# Designing a minibinder against a Fic/DOC family protein

The target is a Fic/DOC family protein, or possibly one domain of it, from the Rhizobium/Agrobacterium group.

Target sequence: MEQGLPSEALALKFEGYLSIHRHLFQDLYEWAGSLRPYTTSRNPGAPFAAPENIAPWMQKQFEFLQSQEYLRELGLSDFAAALASVANELNAAHPFIDGNGRVLRLWLQIVSEKAGFDLSLDRRHAGDWNEASRIGFLTGNCAPLSALLLANLTRLRH

Starting binder sequence: SEEIKKFLRKRKKILQGIVRALVKLVMKLQKEGSPGSLAMAKTLQEKIEITIQLIYVTHALEKAQ

A model of the two together, with the target as the first chain:
């Protein structure tokens, strides 16, 4: 349930993505909602976006999402595949010092709900999520992430 | 108690300051770019992760008061 989220987060724009991080971590970090200012990597030799590229890359993904009508006209399987592809690009951006996965998973729930689906991911899926995300990031193969999303998506009733 | 909550809030601010200092060092080392500087930056990033975990634990203790 996305209760308590800032209204900006529901607009599905880059600034709303930052507001989710601020919402989740404002009591933990003074830098909640701020972009990562240094280079880091998932594995040795596999860097995430350089700090100067984070905002342009994220903006590009949100522009793409808007151009695709926020994935609202897709069947369940096509939605899961498209969502996995967007998730993979946001994973590659890795915009925050910490909390990237939690923000992304919450954001995916918001996108899914607005597209007419319920996405039910929680702590029990953490291992499968990490492995599917690793494969997508390192190889470009989003099929494992798509399968994980598909298995946990249900169509909301009309 | 409120006294314990105040202590834990102060501890969180100190830990946040440590993360801020480590981030500045990582940025400096990465700008220098030598293999030694990059190796140290990696080590400091691990310390950032540990310190963030300490912030989380301190926050949880505060909420339990």
């Amino acid at each position: 349930m996305e209760q308590g989220l800032p209204s900006e987060a529901l607009a599905l724009k880059f600034e709303g993505y930052l507001s989710i991080h601020r919402h989740l971590f404002q009591d933990l970090y003074e830098w909640a909602g701020s972009l990562r200012p240094y280079t880091t990597s998932r594995n040795p030799g596999a860097p995430f976006a350089a700090p100067e590229n984070i905002a342009p890359w994220m903006q590009k993904q949100f522009e793409f999402l808007q151009s695709q009508e926020y994935l609202r006209e897709l069947g369940l399987s096509d939605f899961a595949a498209a969502l996995a592809s967007v998730a993979n690009e946001l994973n590659a951006a890795h915009p925050f010092i910490d909390g990237n996965g939690r923000v992304l998973r919450l954001w995916l729930q918001i996108v899914s709900e607005k597209a007419g689906f319920d996405l039910s991911l929680d702590r029990r899926h953490a291992g499968d999520w990490n492995e599917a995300s690793r494969i997508g990031f390192l190889t470009g193969n989003c099929a494992p992430l798509s399968a994980l999303l598909l298995a946990n998506l249900t169509r909301l009733r009309h | 108690s409120e006294e314990i909550k105040k202590f834990l809030r102060k501890r969180k601010k100190i830990l946040q300051g440590i993360v801020r200092a480590l981030v500045k060092l990582v940025m400096k080392l990465q700008k220098e770019g030598s293999p030694g500087s990059l190796a140290m930056a990696k080590t400091l990033q691990e310390k950032i992760e540990i310190t963030i975990q300490l912030i989380y634990v301190t926050h949880a203790l505060e909420k339990a008061q």

Every structure and outcome described here comes from computer prediction, and none was measured in an experiment.

## The target's Leu28 to Trp31 segment and Asp98

The first step swapped Gln16 to Trp in helix 1 of the starting binder, which served as the initial baseline. The modelled interaction got weaker. Gln16 had hydrogen-bonded to the backbone of target Leu28 and rested against Trp31. Tryptophan kept that bond and spread across Leu28 to Trp31, while binder Tyr56 gained a bond to target Asp98. However, binder Ile55 lost touch with Leu28 and Tyr29, and binder Gln45 lost its bond to target Thr40. The large ring may have been accommodated at the expense of the fit elsewhere.

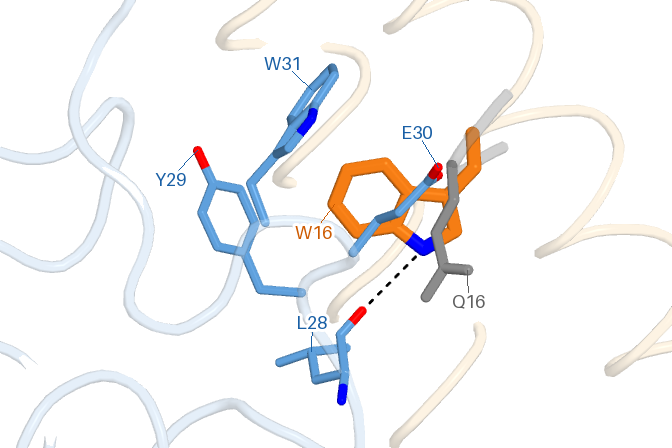
Binder Gln16 to Trp beside target Leu28, Tyr29, Glu30 and Trp31, with the old side chain in gray, the new one in orange and the target's residues in blue. Each close-up shows one of several predicted models, with close polar atoms joined by dashes; some don't hold up in repeat predictions, and the text doesn't count them.

Step 2 combined Gln16 to Ile with Ile48 to Tyr in helix 2. The pair came out far behind in the prediction, and the binder could not be placed reliably. Isoleucine has no side-chain group to replace the bond from Gln16 to the target's backbone, and tyrosine added bulk where Ile48 had met target Tyr38. This step alone could not apportion the blame.

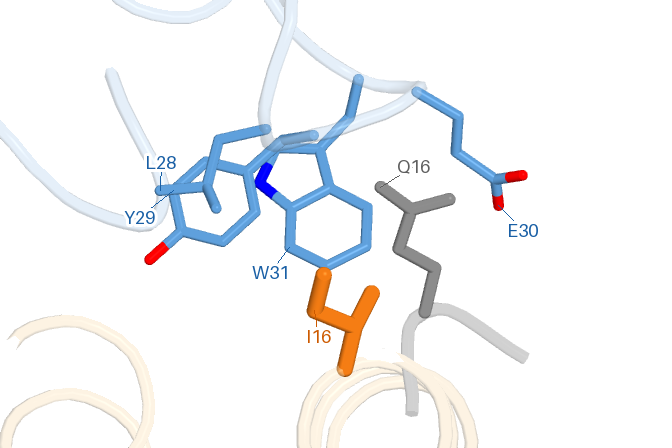
Binder Gln16 to Ile near target Leu28, Tyr29, Glu30 and Trp31.

Step 3 changed Tyr56 to Lys in helix 2, a swap predicted to improve binding. Tyrosine had leaned against target Leu28, whereas lysine formed a salt bridge with target Asp98. Binder Gln16 also gained contact with Tyr29 and a hydrogen bond to the backbone of Glu30. A flexible, positive side chain within reach of an aspartate was apparently worth more than the aromatic contact it replaced. This design became the baseline.

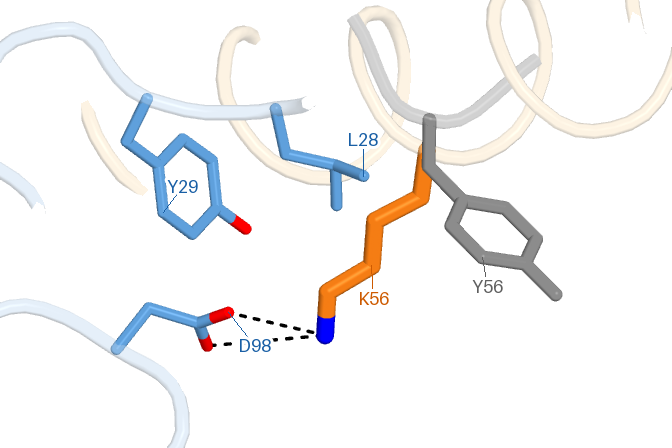
Binder Tyr56 to Lys with target Leu28, Tyr29 and Asp98.

In step 4, Val19 to Ile and Val23 to Trp were made together in helix 1. Predicted binding was essentially unchanged. Ile19 touched target Trp31 as valine had, and Trp23 kept the contacts with Pro37 and Tyr38 while extending to Trp31 and Ile97. Binder Gln45 lost its bond to Thr40, which may have offset the broader hydrophobic coverage. Neither swap was kept.

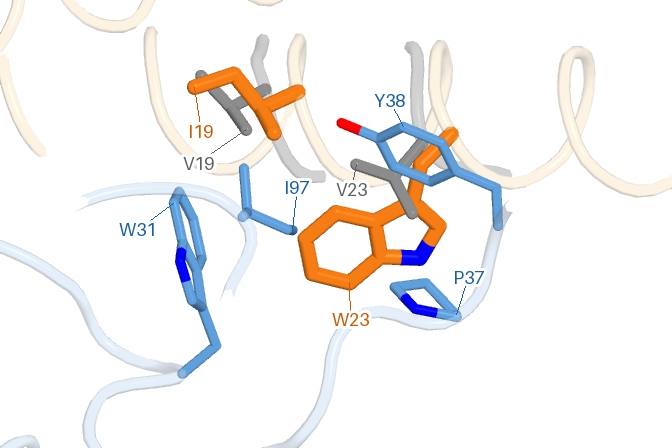
Binder Val23 to Trp and Val19 to Ile with target Trp31, Pro37, Tyr38 and Ile97.

Step 5 swapped Ile52 to Glu in helix 2, and the modelled interaction got much weaker. Glutamate still lay against target Tyr29 and Asp98, as isoleucine had, but it brought a negative charge close to that of Asp98. Binder Gln16 also lost its contacts with Tyr29, Glu30 and Trp31. Both charge repulsion and the loss of a nonpolar surface against Tyr29 probably contributed.

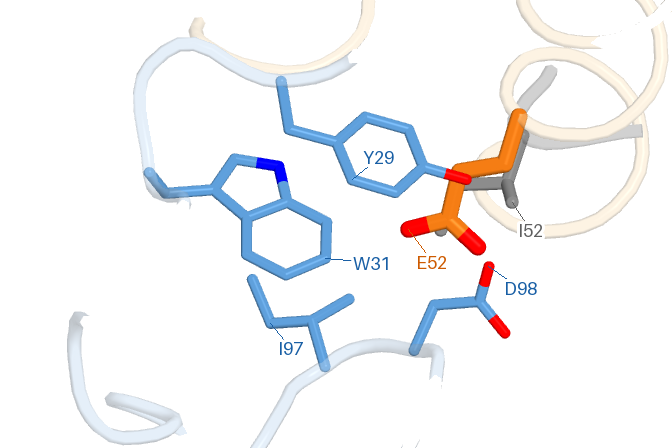
Binder Ile52 to Glu among target Tyr29, Trp31, Ile97 and Asp98.

Step 6 put the opposite charge at the same position, with Ile52 to Lys. This was predicted to impair binding severely, and no dependable arrangement of the complex emerged. Lysine might have been expected to pair with target Asp98, so repulsion could not explain both results. More likely, position 52 needed a hydrophobic side chain against Tyr29, where either charge would be costly to shield from water.

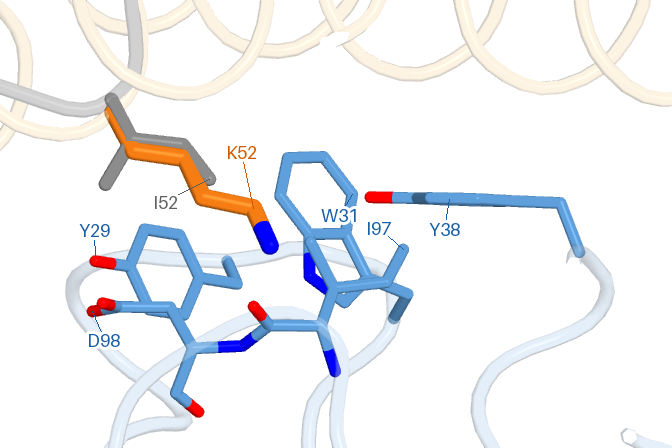
Binder Ile52 to Lys, laid onto the earlier design's pose, with target Tyr29, Trp31, Tyr38, Ile97 and Asp98.

## The target's Tyr38 to Thr40 loop and the face of binder helix 2

Step 7 changed Gln30 to Arg in helix 1. The variant fell far behind the baseline in the prediction. Gln30 had nestled against target Thr39 and hydrogen-bonded to its backbone. Arginine still bonded to Thr39, but the backbone bond and the close fit were gone, as was the bond from binder Gln45 to Thr40. The site seemed to depend on the reach and geometry of the glutamine amide.

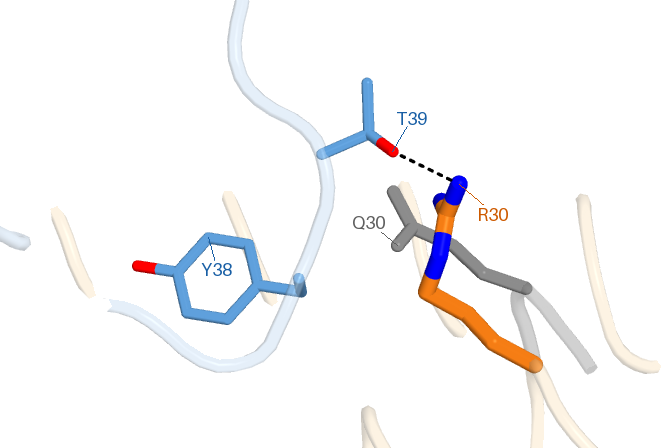
Binder Gln30 to Arg beside target Tyr38 and Thr39.

Step 8, Gln45 to Tyr in helix 2, was predicted to be harmful. Glutamine had touched target Tyr38 and made hydrogen bonds to Thr40 and the backbone of Thr39. Tyrosine lay along the same residues without those bonds. Covering this loop with a ring evidently did not make up for leaving its polar groups unpartnered.

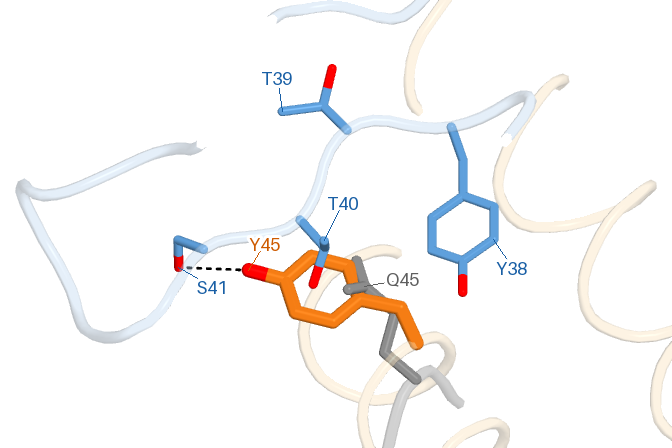
Binder Gln45 to Tyr with target Tyr38, Thr39, Thr40 and Ser41.

Step 9 paired Ile52 to Glu with His59 to Asn, both in helix 2. The modelled interaction weakened sharply, and the binder's position became uncertain. His59 had rested against target Asp27 and Leu28, which a shorter side chain might struggle to span. Since Glu52 had been very damaging by itself, the result said little about Asn59.

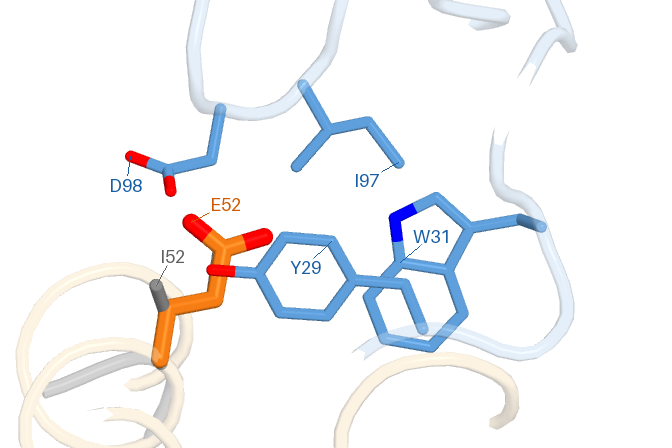
Binder Ile52 to Glu, overlaid on the earlier design's pose, with target Tyr29, Trp31, Ile97 and Asp98.

Val26 to Phe in helix 1 and Ile55 to Arg in helix 2 made up step 10. Together they were predicted to be very harmful, leaving no trustworthy model of the complex. Val26 had touched target Tyr38, and Ile55 had covered Leu28 and Tyr29. Phenylalanine may have crowded the former site, or arginine may have put a charge against the nonpolar surface of the latter, but neither was tested alone.

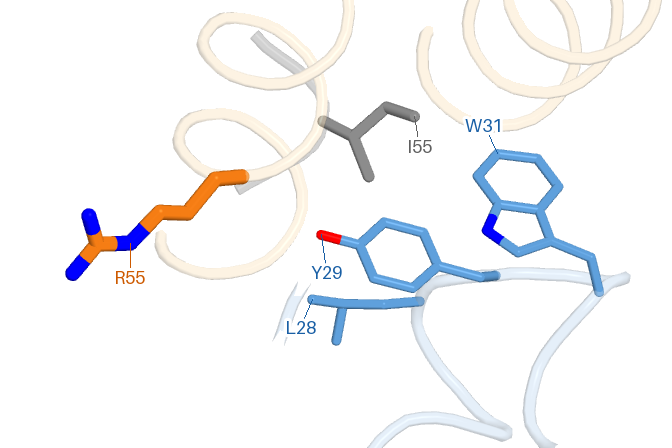
Binder Ile55 to Arg, laid onto the earlier design's pose, with target Leu28, Tyr29 and Trp31.

Step 11 swapped Ile48 to Met, which was predicted to be harmless but no real help. Methionine lay against target Tyr38 just as isoleucine had, so a flexible nonpolar side chain of similar size seemed to serve equally well. The baseline kept Ile48.

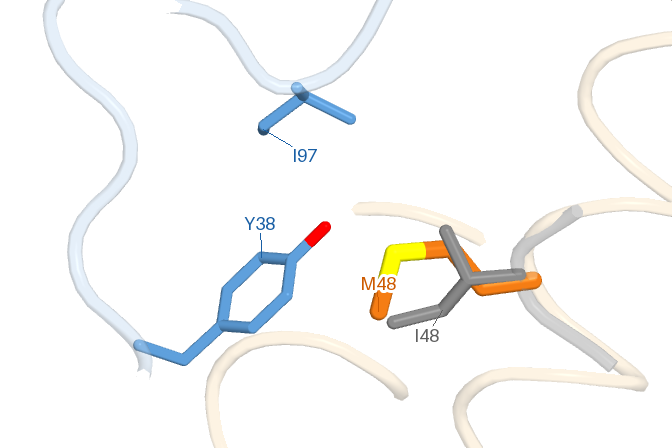
Binder Ile48 to Met near target Tyr38 and Ile97.

Step 12 combined Gln30 to Ile with His59 to Asn, and the design came out far behind in the prediction. Ile30 touched target Tyr38 but gave up Thr39 and its backbone bond. Asn59 kept Leu28 but no longer reached Asp27, and binder Gln16 lost its hold on Tyr29, Glu30 and Trp31. With contacts lost at both ends of the interface, either swap could have been responsible.

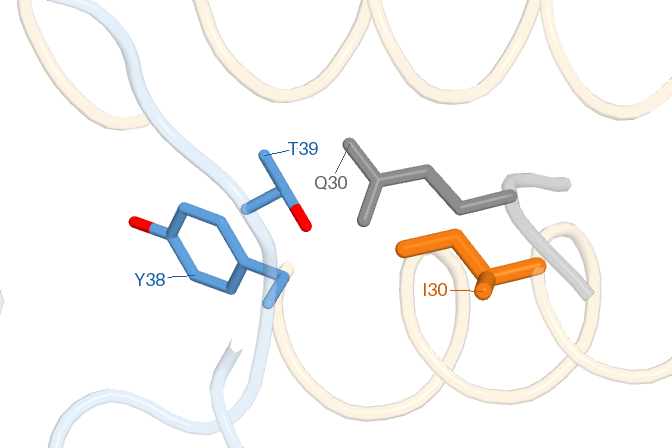
Binder Gln30 to Ile beside target Tyr38 and Thr39.

Step 13 made the swap Ile48 to Tyr on its own. The modelled interaction got much weaker. The contacts did not explain this, since tyrosine stayed against target Tyr38 and even added a hydrogen bond to it. Given that methionine was tolerated, the rigid ring may simply have fitted poorly. This swap could also have been enough to account for the outcome of step 2.

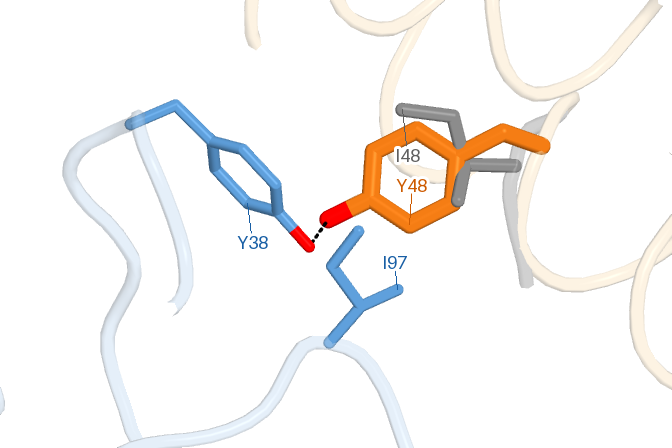
Binder Ile48 to Tyr near target Tyr38 and Ile97.

## Binder helix 1, from the target's Glu30 to Thr39

Step 14 made the swaps Gln16 to Glu and Arg20 to Tyr, which together were predicted to impair binding. Glu16 kept the bond to the backbone of target Glu30, but lost the one to Leu28 and placed its charge near the Glu30 carboxylate. Tyr20 found no lasting partner where arginine had formed a salt bridge with Glu30. Binder Val19 also parted from Trp31, and Ile55 from Leu28. Both swaps made the binder less complementary to an acidic residue, a plausible reason for the decline.

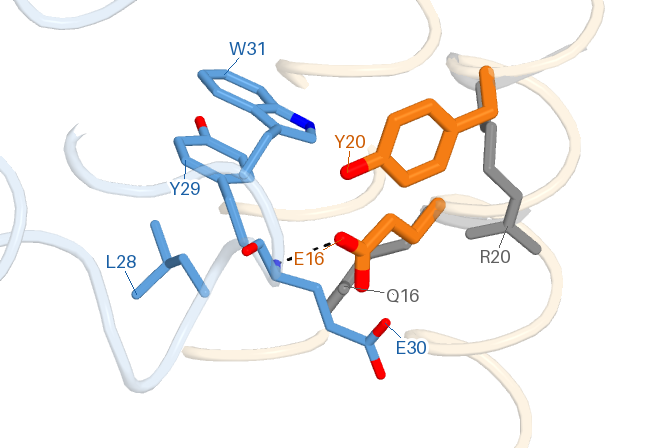
Binder Gln16 to Glu and Arg20 to Tyr with target Leu28, Tyr29, Glu30 and Trp31.

In step 15, the swap was Gln30 to Val. Predicted binding dropped steeply. The short, nonpolar valine made no persistent contact with the target, and binder Gln45 lost its bond to Thr40. Arginine, isoleucine and valine had all forfeited the bond to the Thr39 backbone, suggesting that it was an important anchor.

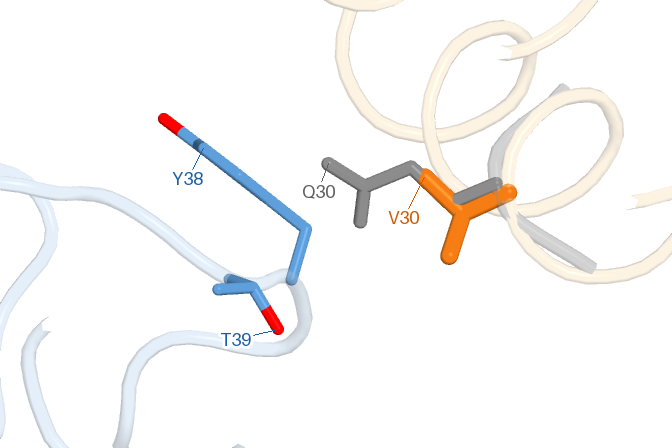
Binder Gln30 to Val beside target Tyr38 and Thr39.

Step 16 joined Gln16 to Phe with His59 to Asp, and the pair was predicted to be very harmful. Phe16 lay along target Tyr29, Glu30 and Trp31 but could not form glutamine's bonds to the backbone. Asp59 retained Leu28 and lost Asp27, an unsuitable neighbour for another acid. Binder Val19 also lost Trp31. The cost of each swap could not be separated.

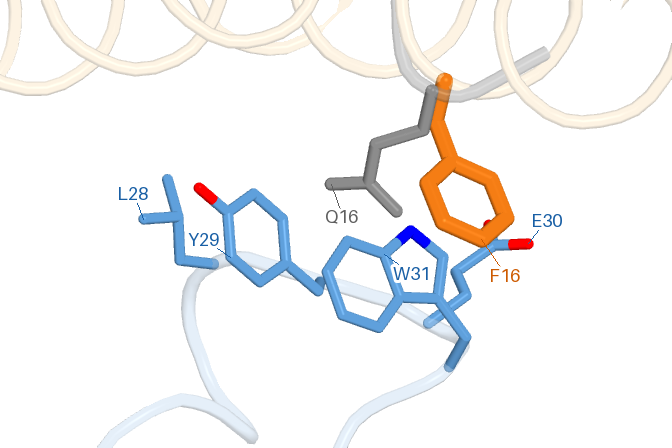
Binder Gln16 to Phe with target Leu28, Tyr29, Glu30 and Trp31.

Step 17 introduced Arg20 to Lys and Val26 to Ile. The modelled interaction got stronger. Lys20 preserved the salt bridge with target Glu30 and added contact with Trp31, while Ile26 met Tyr38 as valine had. Each swap kept the chemistry of its position while changing the shape, so either may have refined the fit. Both were carried into the new baseline.

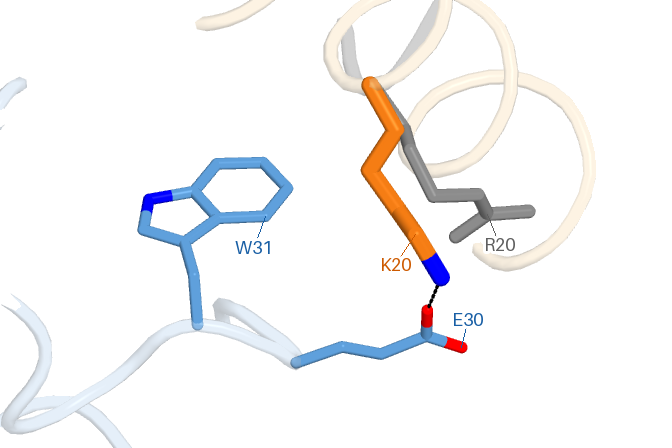
Binder Arg20 to Lys with target Glu30 and Trp31.

Step 18 combined Gln16 to Asn with Lys47 to Ile in helix 2, and the design came out ahead in the prediction. Asn16 kept the bonds to the backbones of target Leu28 and Glu30 and still touched Tyr29 and Glu30, though no longer Trp31. Binder Ile52 gained contact with Trp31, while Lys20 lost it and Ile48 left Tyr38. Position 47 had no lasting contact with the target before or after. The shorter amide may have let the helices settle differently, but an indirect effect of Ile47 was also possible. The baseline took on both swaps.

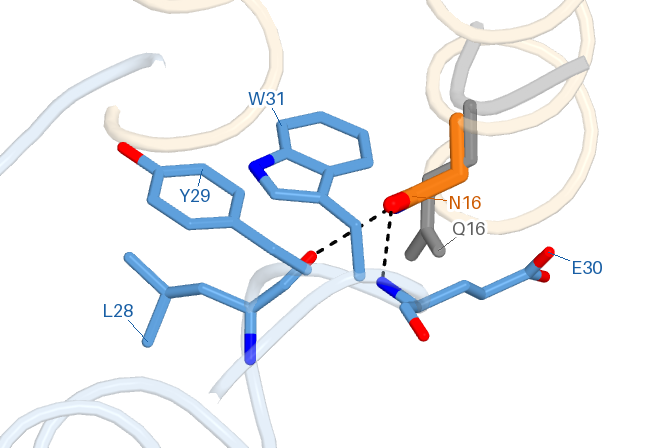
Binder Gln16 to Asn with target Leu28, Tyr29, Glu30 and Trp31.

Step 19 swapped Lys20 to His and Gln45 to Glu. These were predicted to impair binding severely, and the complex could not be modelled with confidence. Histidine is shorter than lysine and mostly uncharged, so it was unlikely to sustain the salt bridge with target Glu30. Glutamate lacks the hydrogen-bond donor that glutamine had offered at Thr39 and Thr40. Either change could have mattered, and neither was kept.

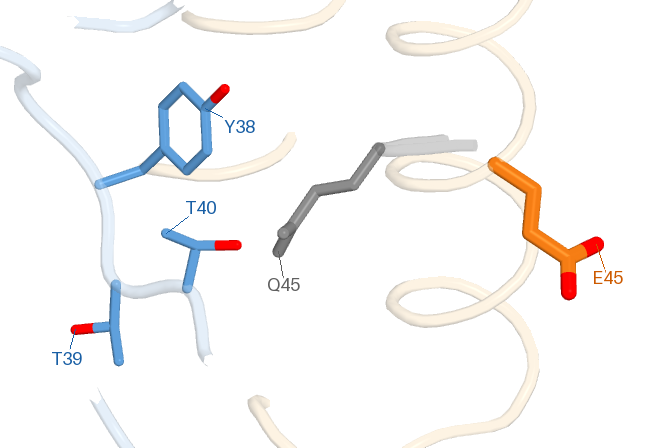
Binder Gln45 to Glu, overlaid on the earlier design's pose, with target Tyr38, Thr39 and Thr40.

## The interface as a whole

The best design was the baseline from step 18, which carried Gln16 to Asn, Arg20 to Lys, Val26 to Ile, Lys47 to Ile and Tyr56 to Lys. It came out far ahead of the starting binder in the prediction, and its interface was modelled with confidence.

Final binder sequence: SEEIKKFLRKRKKILNGIVKALVKLIMKLQKEGSPGSLAMAKTLQEIIEITIQLIKVTHALEKAQ

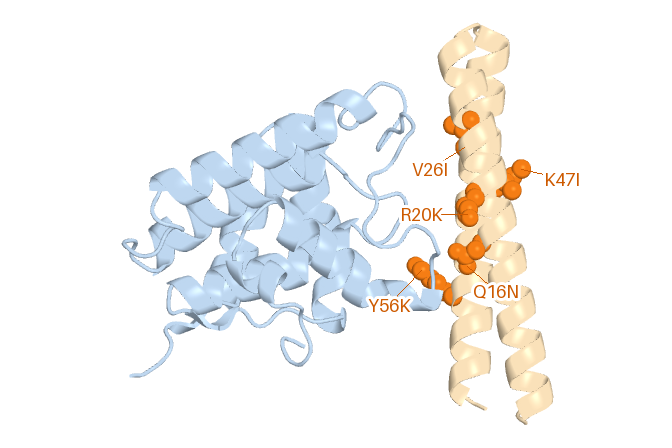
The whole final complex, with the target in pale blue, the binder in pale orange and the side chains that differ from the start as orange spheres.

The predictions favored neutral amides facing the target's loops: Asn or Gln at binder position 16 for the backbones of Leu28 and Glu30, Gln30 for the backbone of Thr39, and Gln45 for Thr39 and Thr40. They also favored positive charges opposite the target's acids, with binder Lys20 at Glu30 and Lys56 at Asp98. Binder Lys12 and His59 held the edge near target Asp27, although Lys12 was never varied and His59 was changed only alongside other residues.

Elsewhere, the predictions favored moderately sized hydrophobic side chains. Binder Ile52 and Ile55 covered target Tyr29 and its neighbours, Val19 met Trp31, and Val23, Ile26 and Met27 lined Pro37 and Tyr38. The clearest things to avoid were a charge of either sign at binder position 52, replacing Gln30, and bulky aromatic rings at 16, 45 or 48. On this target, touching more residues did not in itself improve predicted binding, and the favored designs kept their backbone hydrogen bonds while matching the nearby charges.